Engineer: The target is a bacterial HTH gntR-type domain-containing protein, with this sequence: MIIELDMSSDIPIYVQLRNQIVKGIGKGELKADEKLPTVRQLAADAGVNTMTVSKAYQILKNEGFIRTDRRLGAFVADNIDMNKDFCEKLEAELELLSAEACITGMDKETFLNMCS

The starting binder is a nanobody, numbered sequentially along its chain: EVQLVESGGGLVEAGGSLRLSCVASGLTSRISVMAWFRQVPGQEREFVSHIAVRTTVIYYADSVKGRFTISRDNAKNAMYLQMNELKPDDTAVYYCAAVFEGSETLGRPSGWAFWGQGTQVTVSS

Computed backbone of the complex, before any changes:
């Protein structure tokens, strides 16, 4: 999996890391139970503070995308739950994105094609 | 010890492309991150891009993002920089750098332990 970071972006690095890992899981590039790099290793490779990576991993754990084992490290979760809370969150985020797309003049078909 | 040798520099017209290569030798199994820097006479070396060997974390300086692509060939212990849409402002000596363990200083020359001799890139208008 390739993690590309943008230091000039207004998006914080820990958000970029979280997003890159979520995309990797969603695309199937990161498999269930796959081991992730340690916080220290990823921080060293990215040239960022370990707290930045730790924050990204904590967010991913809280969202249910990864799990941690005190002895073995961080892993992709093996049972990501598609419950009512996730669906409600998804609908809210899609509503906002679709409104933004509409303001810019994007038609519905174009927006739906980007989602595929 | 690690030795780094750059190649692929030259003269090119604005809008053109060049591909730089950096071949590492010595204790190459210890290298964790490699980078490209560039230097205009009278200025300090400027970060261009880095690539982590094992995790493949990639960074680009804002001035080259979208135009330059960094990559590695692990079998050859080589790193490449594909430079497209070259501008006169890209004219510099390009240096390959490497380090055994990365740190928060990877954006600065002081964060790197091994350096190549440099290869000249000249972009004419």
């Amino acid at each position: 999996m390739i993690i590309e970071l943008d230091m000039s972006s207004d998006i914080p690095i820990y958000v970029q890391l979280r997003n890159q890992i979520v995309k990797g899981i969603g695309k199937g590039e990161l498999k269930a139970d796959e081991k992730l790099p340690t916080v220290r290793q990823l921080a060293a490779d990215a040239g960022v503070n370990t707290m930045t990576v730790s924050k990204a991993y904590q967010i991913l754990k809280n969202e249910g995308f990864i799990r941690t084992d005190r002895r073995l490290g961080a892993f992709v979760a093996d049972n990501i739950d598609m419950n009512k809370d996730f669906c409600e969150k998804l609908e809210a985020e899609l509503e906002l994105l679709s409104a933004e797309a509409c303001i810019t003049g994007m038609d519905k078909e174009t927006f739906l094609n980007m989602c595929s | 010890e690690v030795q780094l040798v750059e190649s692929g520099g030259g003269l090119v017209e604005a809008g053109g492309s060049l591909r730089l290569s950096c071949v590492a030798s010595g204790l190459t199994s210890r290298i964790s991150v490699m980078a490209w820097f560039r230097q205009v006479p009278g200025q300090e070396r400027e970060f261009v891009s880095h690539i982590a060997v094992r995790t493949t974390v990639i960074y680009y300086a804002d001035s080259v993002k979208g135009r330059f692509t960094i990559s590695r060939d692990n079998a050859k212990n080589a790193m490449y920089l594909q430079m497209n849409e070259l501008k006169p402002d890209d004219t510099a000596v390009y240096y390959c750098a490497a380090v055994f363990e990365g740190s928060e200083t990877l954006g600065r020359p002081s964060g790197w332990a091994f350096w190549g001799q440099g290869t000249q890139v000249t972009v004419s208008s």

Analyst: Every structure and binding outcome here is computed, and none is measured in an assay.

Engineer: The first candidate is V33→T + Y59→F + S103→N. Binder Y59, in CDR2, rests on target L5 and M7. V33 in CDR1 and S103 in CDR3 only graze the target around A44. Would these mutations strengthen the binder's grip?

Analyst: No, the predicted grip weakens. No reliable pose emerges, and the loss can't be assigned to any one of the three.

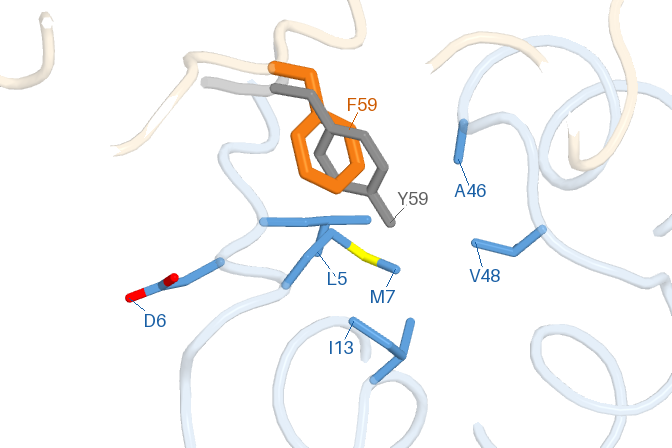
Binder Y59→F near target L5 and M7, with the old side chain gray, the new one orange and target residues blue. Dashes in these pictures mark polar contacts in a single prediction; the text goes by what most predictions agree on, which may be fewer bonds.

Engineer: Binder T55, in CDR2, packs against target P37 and D45 and hydrogen-bonds to D45. Does T55→L improve binding?

Analyst: No, predicted binding is worse, and the pose is uncertain. Leucine has no hydroxyl to offer target D45, which may be the cost in this setting.

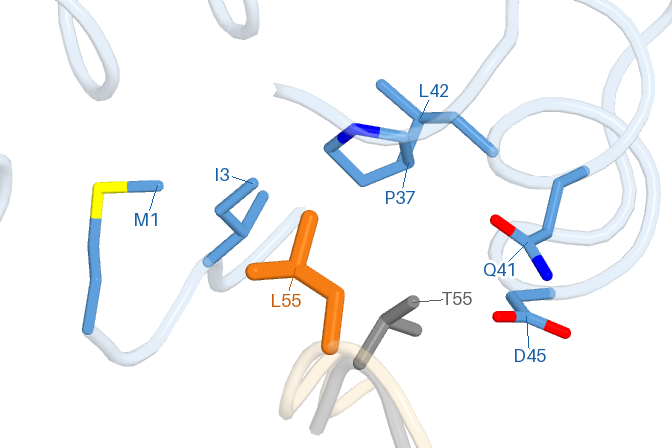
Binder T55→L with target I3, P37 and D45.

Engineer: Next door, binder T56 leans on target I2. Is T56→N something I'd regret ordering?

Analyst: Probably, as predicted binding gets far worse. Asparagine is more polar and lacks threonine's branching, but without a dependable pose, the contacts don't explain the drop.

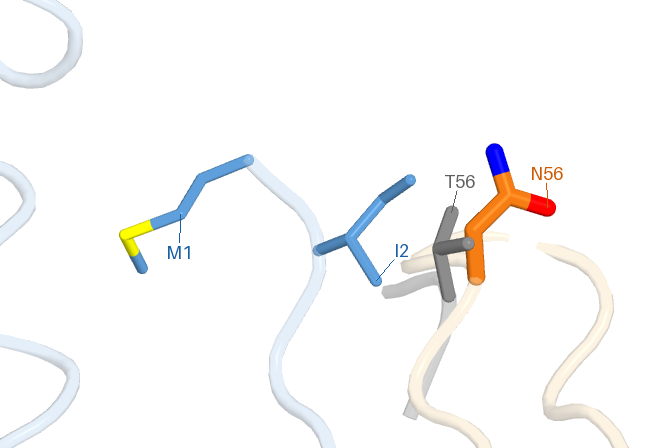
Binder T56→N, laid onto the earlier pose, beside target M1 and I2.

Engineer: State whether Y59→A, which removes the binder's ring from target L5 and M7, is favourable or unfavourable.

Analyst: Neither; it looks neutral in the prediction, so the starting design remains the incumbent. Alanine still reaches both residues, while binder H50, T56 and I58 gain contact with target A46, M1 and I2, respectively. The ring seems dispensable.

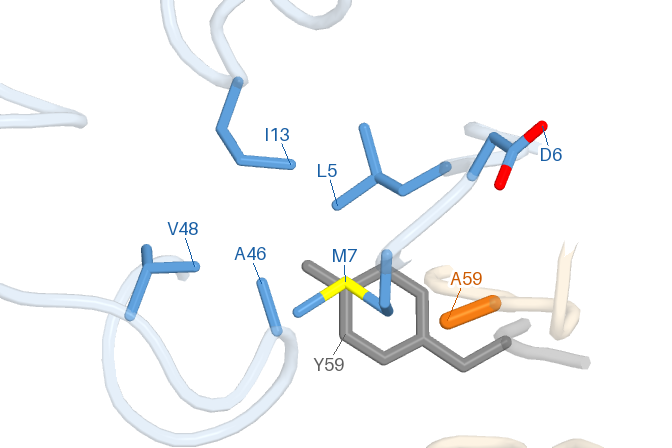
Binder Y59→A near target L5 and M7.

Engineer: Next is T56→D + Y59→W + E104→Y. Binder T56 touches target I2, and Y59 touches L5 and M7. In CDR3, E104 lies against target V48 and N49 and hydrogen-bonds to the N49 backbone. Could this weaken the interaction?

Analyst: Yes, it is predicted to weaken it greatly, leaving no trustworthy pose. A charge beside a hydrophobic residue, a bulkier ring or a lost hydrogen bond could each contribute.

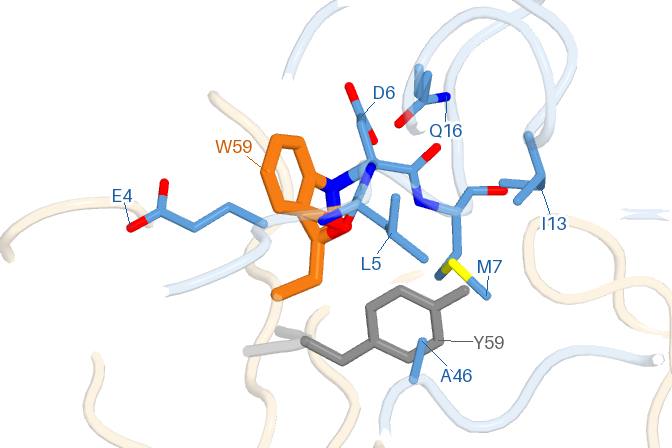
Binder Y59→W among target L5, D6 and M7.

Engineer: Binder G107, in CDR3, has no lasting contact with the target. Would G107→R strengthen the grip?

Analyst: Yes, it strengthens predicted binding, and this becomes the incumbent. Arginine hydrogen-bonds to the backbone of target A46 and G47 and packs against G47, though binder K65 loses its packing on target D6. Carbonyls at the end of a helix are often free to accept hydrogen bonds, which probably suits arginine's long reach and positive charge.

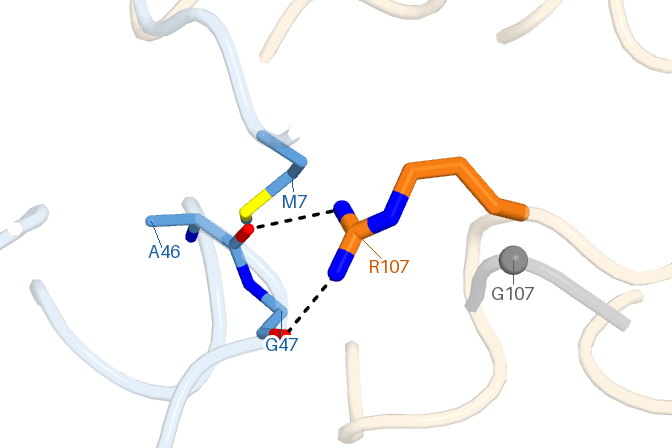
Binder G107→R with target M7, A46 and G47.

Engineer: Binder R54, in CDR2, just brushes target Q41. Does R54→S improve binding?

Analyst: No, it's predicted to be roughly neutral, so R54 stays. Serine lightly touches target Q41 and D45, and binder K65 settles back against target D6. The arginine apparently contributes little in this incumbent.

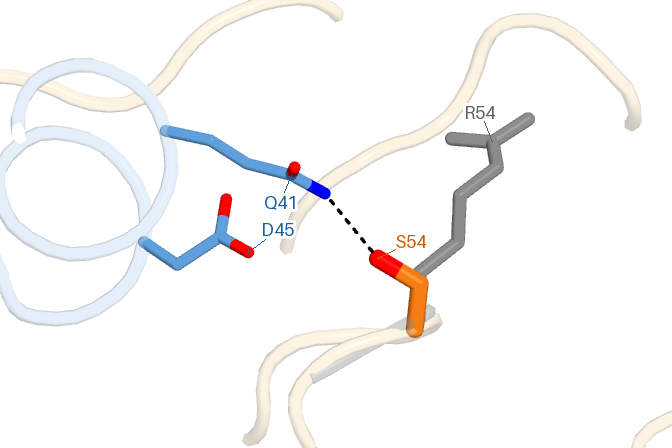
Binder R54→S near target Q41 and D45.

Engineer: Now R54→S + T56→E + G102→S. Binder R54 grazes target Q41, and G102 in CDR3 grazes A44. In the incumbent, T56 packs against target I2 and makes a backbone hydrogen bond with I3. Would I regret ordering this one?

Analyst: Probably; predicted binding falls sharply and the pose is unresolved. R54→S was harmless alone, so suspicion falls on the other two mutations, without separating them.

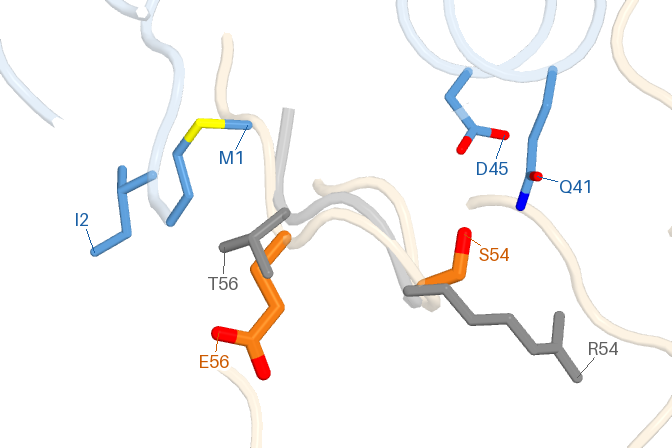
Binder T56→E + R54→S, laid onto the earlier pose, with target M1, I2, Q41 and D45.

Engineer: Binder A52, in CDR2, sits against target D45. State whether A52→E is favourable or unfavourable.

Analyst: Strongly unfavourable in the prediction, with no convincing pose. The larger side chain probably crowds a close contact, and it would bring a negative charge up to target D45.

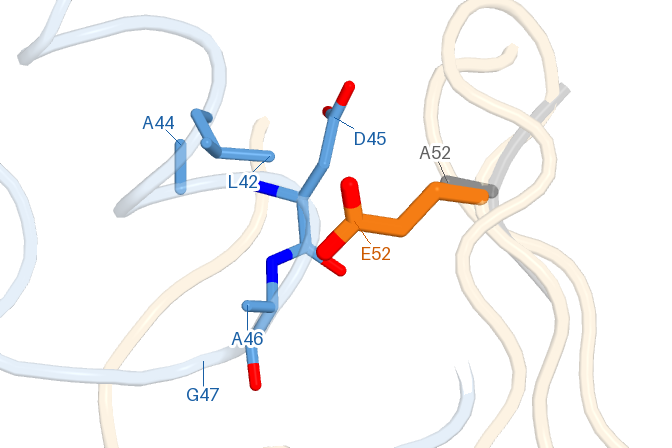
Binder A52→E, laid onto the earlier pose, near target A44, D45 and A46.

Engineer: Consider S32→T + I58→A + G102→D. Binder S32 in CDR1 and G102 lightly touch target D45 and A44, respectively. I58 in CDR2 pairs its backbone with target I3 and L5. Could these weaken the interaction?

Analyst: Yes, the modelled interaction is much weaker and has no settled pose. Alanine keeps the backbone groups but favours a strand less than isoleucine does, and aspartate adds charge near target D45. Both are only possible explanations.

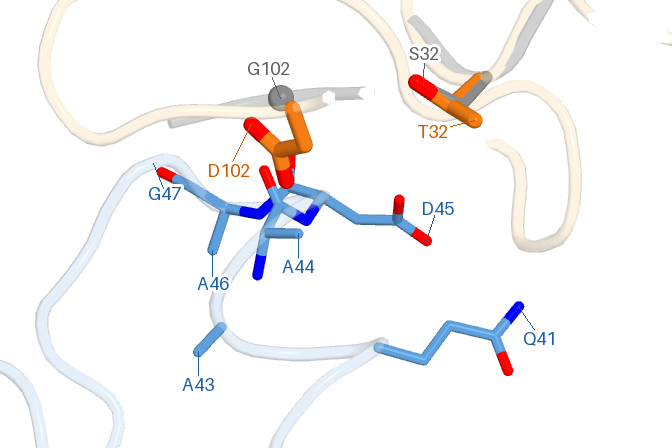
Binder G102→D + S32→T, laid onto the earlier pose, near target A44 and D45.

Engineer: Take G102→A alone, where the binder's glycine only skims target A44. Would that strengthen the grip?

Analyst: No, the predicted grip is far weaker, and the pose becomes unreliable. So faint a contact doesn't explain it. The loop may need a backbone shape that glycine allows, or have no room for even a methyl group. This could also account for the earlier candidates that replaced G102.

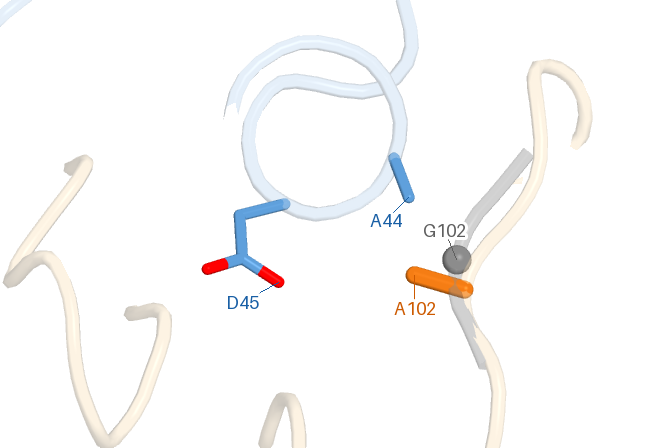
Binder G102→A beside target A44 and D45.

Engineer: Next is G102→P + S103→R + R107→K. Binder G102 and S103 skim target A44, with S103 also near G47, and R107 hydrogen-bonds to the target backbone at A46 and G47. Does this improve binding?

Analyst: No, it makes predicted binding far worse, with no clear pose. Losing the glycine may be enough, so this says little about lysine at 107 or arginine at 103.

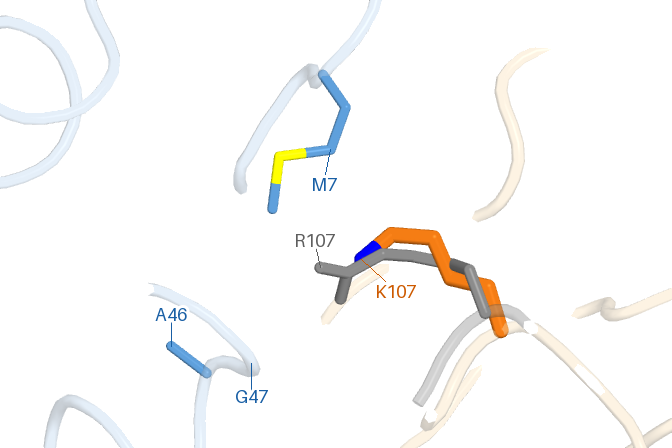
Binder R107→K with target M7, A46 and G47.

Engineer: In the incumbent, binder Y59 lies across target L5, D6 and M7. Is Y59→V a mutation I'd regret ordering?

Analyst: No, it improves predicted binding and joins R107 in the new incumbent. Valine packs only against target M7. Binder K65 regains its packing on target D6, while V57 loses touch with target I3. A compact, branched side chain may support the strand that pairs with the target while fitting more easily than a ring. Alanine sheds the bulk without that strand preference, which could explain its neutral result.

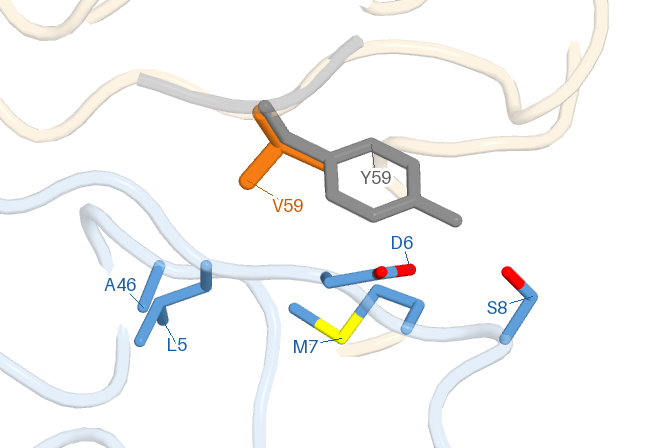
Binder Y59→V near target L5, D6 and M7.

Engineer: State whether V59→I is favourable or unfavourable, given that the binder's valine touches target M7.

Analyst: Neither; it is predicted to be neutral, and valine stays. Isoleucine reaches target L5 as well as M7, but the extra contact brings no evident benefit. Both branched hydrophobic residues seem to fit.

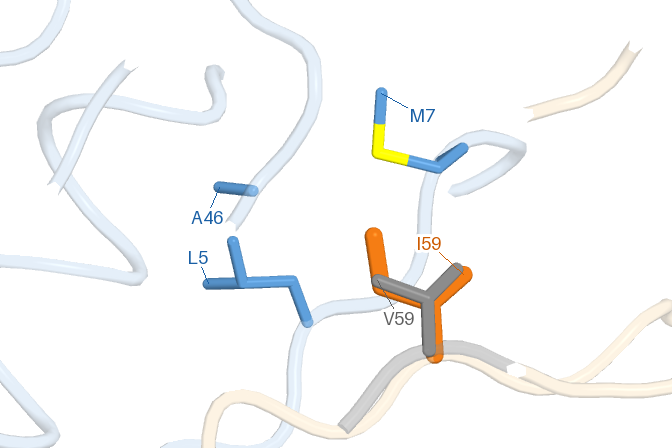
Binder V59→I with target L5, M7 and A46.

Engineer: Now H50→M + G102→L + R107→N. Binder H50, in CDR2, hydrogen-bonds to the backbone of target D45. G102 grazes target A44, and R107 now rests on target M7. Could this weaken the interaction?

Analyst: Yes, a large loss is predicted, and no credible pose remains. Methionine gives up histidine's hydrogen bonding and asparagine lacks arginine's reach, but replacing G102 could explain the result by itself.

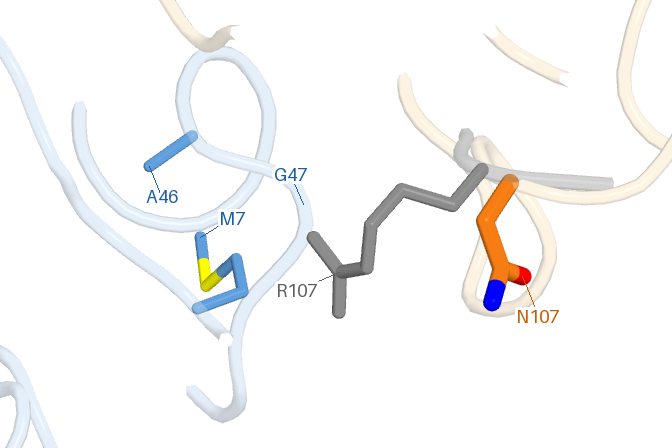
Binder R107→N, laid onto the earlier pose, near target M7, A46 and G47.

Engineer: Next is T55→L + T56→N + R108→E. Binder T55 packs against target P37 and D45 and hydrogen-bonds to D45. T56 touches target I2 and pairs with the I3 backbone. R108, in CDR3, has no stable target contact. Would these strengthen the grip?

Analyst: Yes, predicted binding strengthens, and all three enter the incumbent. Binder L55 packs against target M1, I3 and P37 and makes a backbone hydrogen bond with I3. N56 keeps the old contacts and adds a hydrogen bond to the target's M1 backbone. Binder R54 now lies against target P37, Q41 and D45, while V57 loses its contact with D45. E108 still makes no steady contact.

The loop seems to settle differently, with leucine on a hydrophobic patch and R54 taking over at target D45. Yet T55→L and T56→N each lowered predicted binding alone in the starting design. They may need each other, E108 or the mutations adopted since, so none gets individual credit.

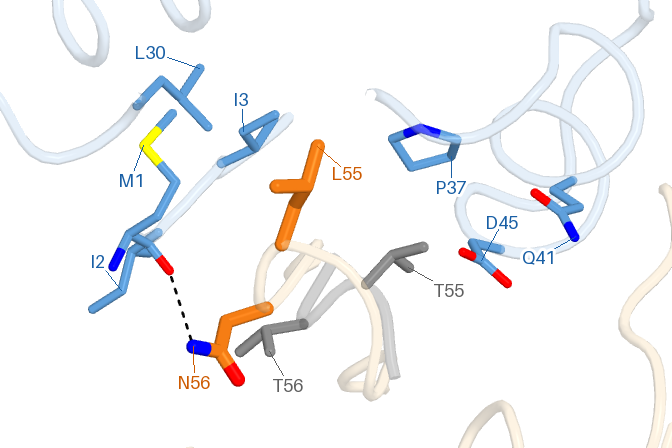
Binder T55→L + T56→N with target M1, I2, I3, P37 and D45.

Engineer: Binder A52 still sits against target D45. Does A52→K improve binding?

Analyst: No, predicted binding is far worse, with no dependable pose. Lysine could in principle pair with aspartate, but both charges fare badly here, which suggests that size is the problem.

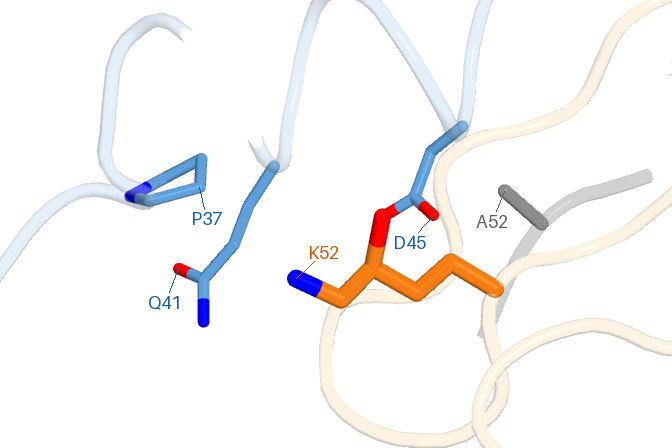
Binder A52→K near target P37, Q41 and D45.

Engineer: Which design is best overall?

Analyst: The incumbent, carrying T55→L + T56→N + Y59→V + G107→R + R108→E. Its predicted binding is far better than the starting design's, and its interface is modelled with confidence.

Its sequence is: EVQLVESGGGLVEAGGSLRLSCVASGLTSRISVMAWFRQVPGQEREFVSHIAVRLNVIVYADSVKGRFTISRDNAKNAMYLQMNELKPDDTAVYYCAAVFEGSETLREPSGWAFWGQGTQVTVSS

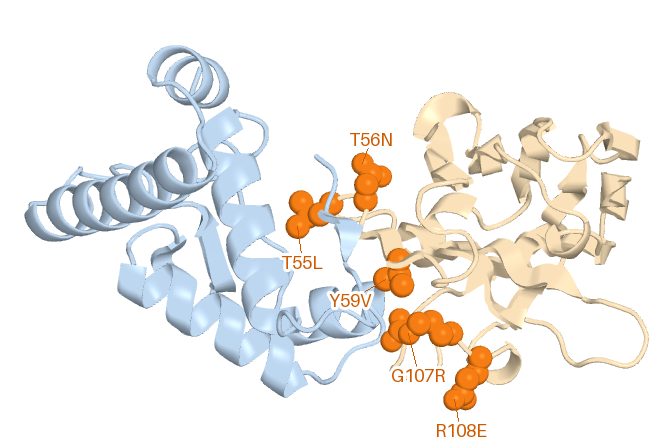
The final complex, with the target pale blue, the binder pale orange and side chains that differ from the start as orange spheres.

Engineer: What does this target want from a binder?

Analyst: The predictions favour a CDR2 that pairs its backbone with the target's N-terminal strand, through binder L55, N56 and I58 against target I3 and L5. Leucine at 55 covers target M1, I3 and P37, though it and N56 are favoured only in the combination described. Binder position 59 suits valine or isoleucine against target M7. From the framework, Y60 rests on target E4, K65 forms a salt bridge with D6, and D62 hydrogen-bonds to S8 despite lying near the like charge of D6.

At the target's helix, the predictions favour a small residue at binder 52, beside D45, with R54 supplying the salt bridge. In CDR3, they favour arginine at 107 to reach the target's A46 and G47 backbone, while L106 and E104 cover target G47, V48 and N49.

They argue against long, charged side chains at binder 52 and against replacing G102, however slight its contact looks. Acidic residues at 56 are also suspect, though they appear only alongside other mutations.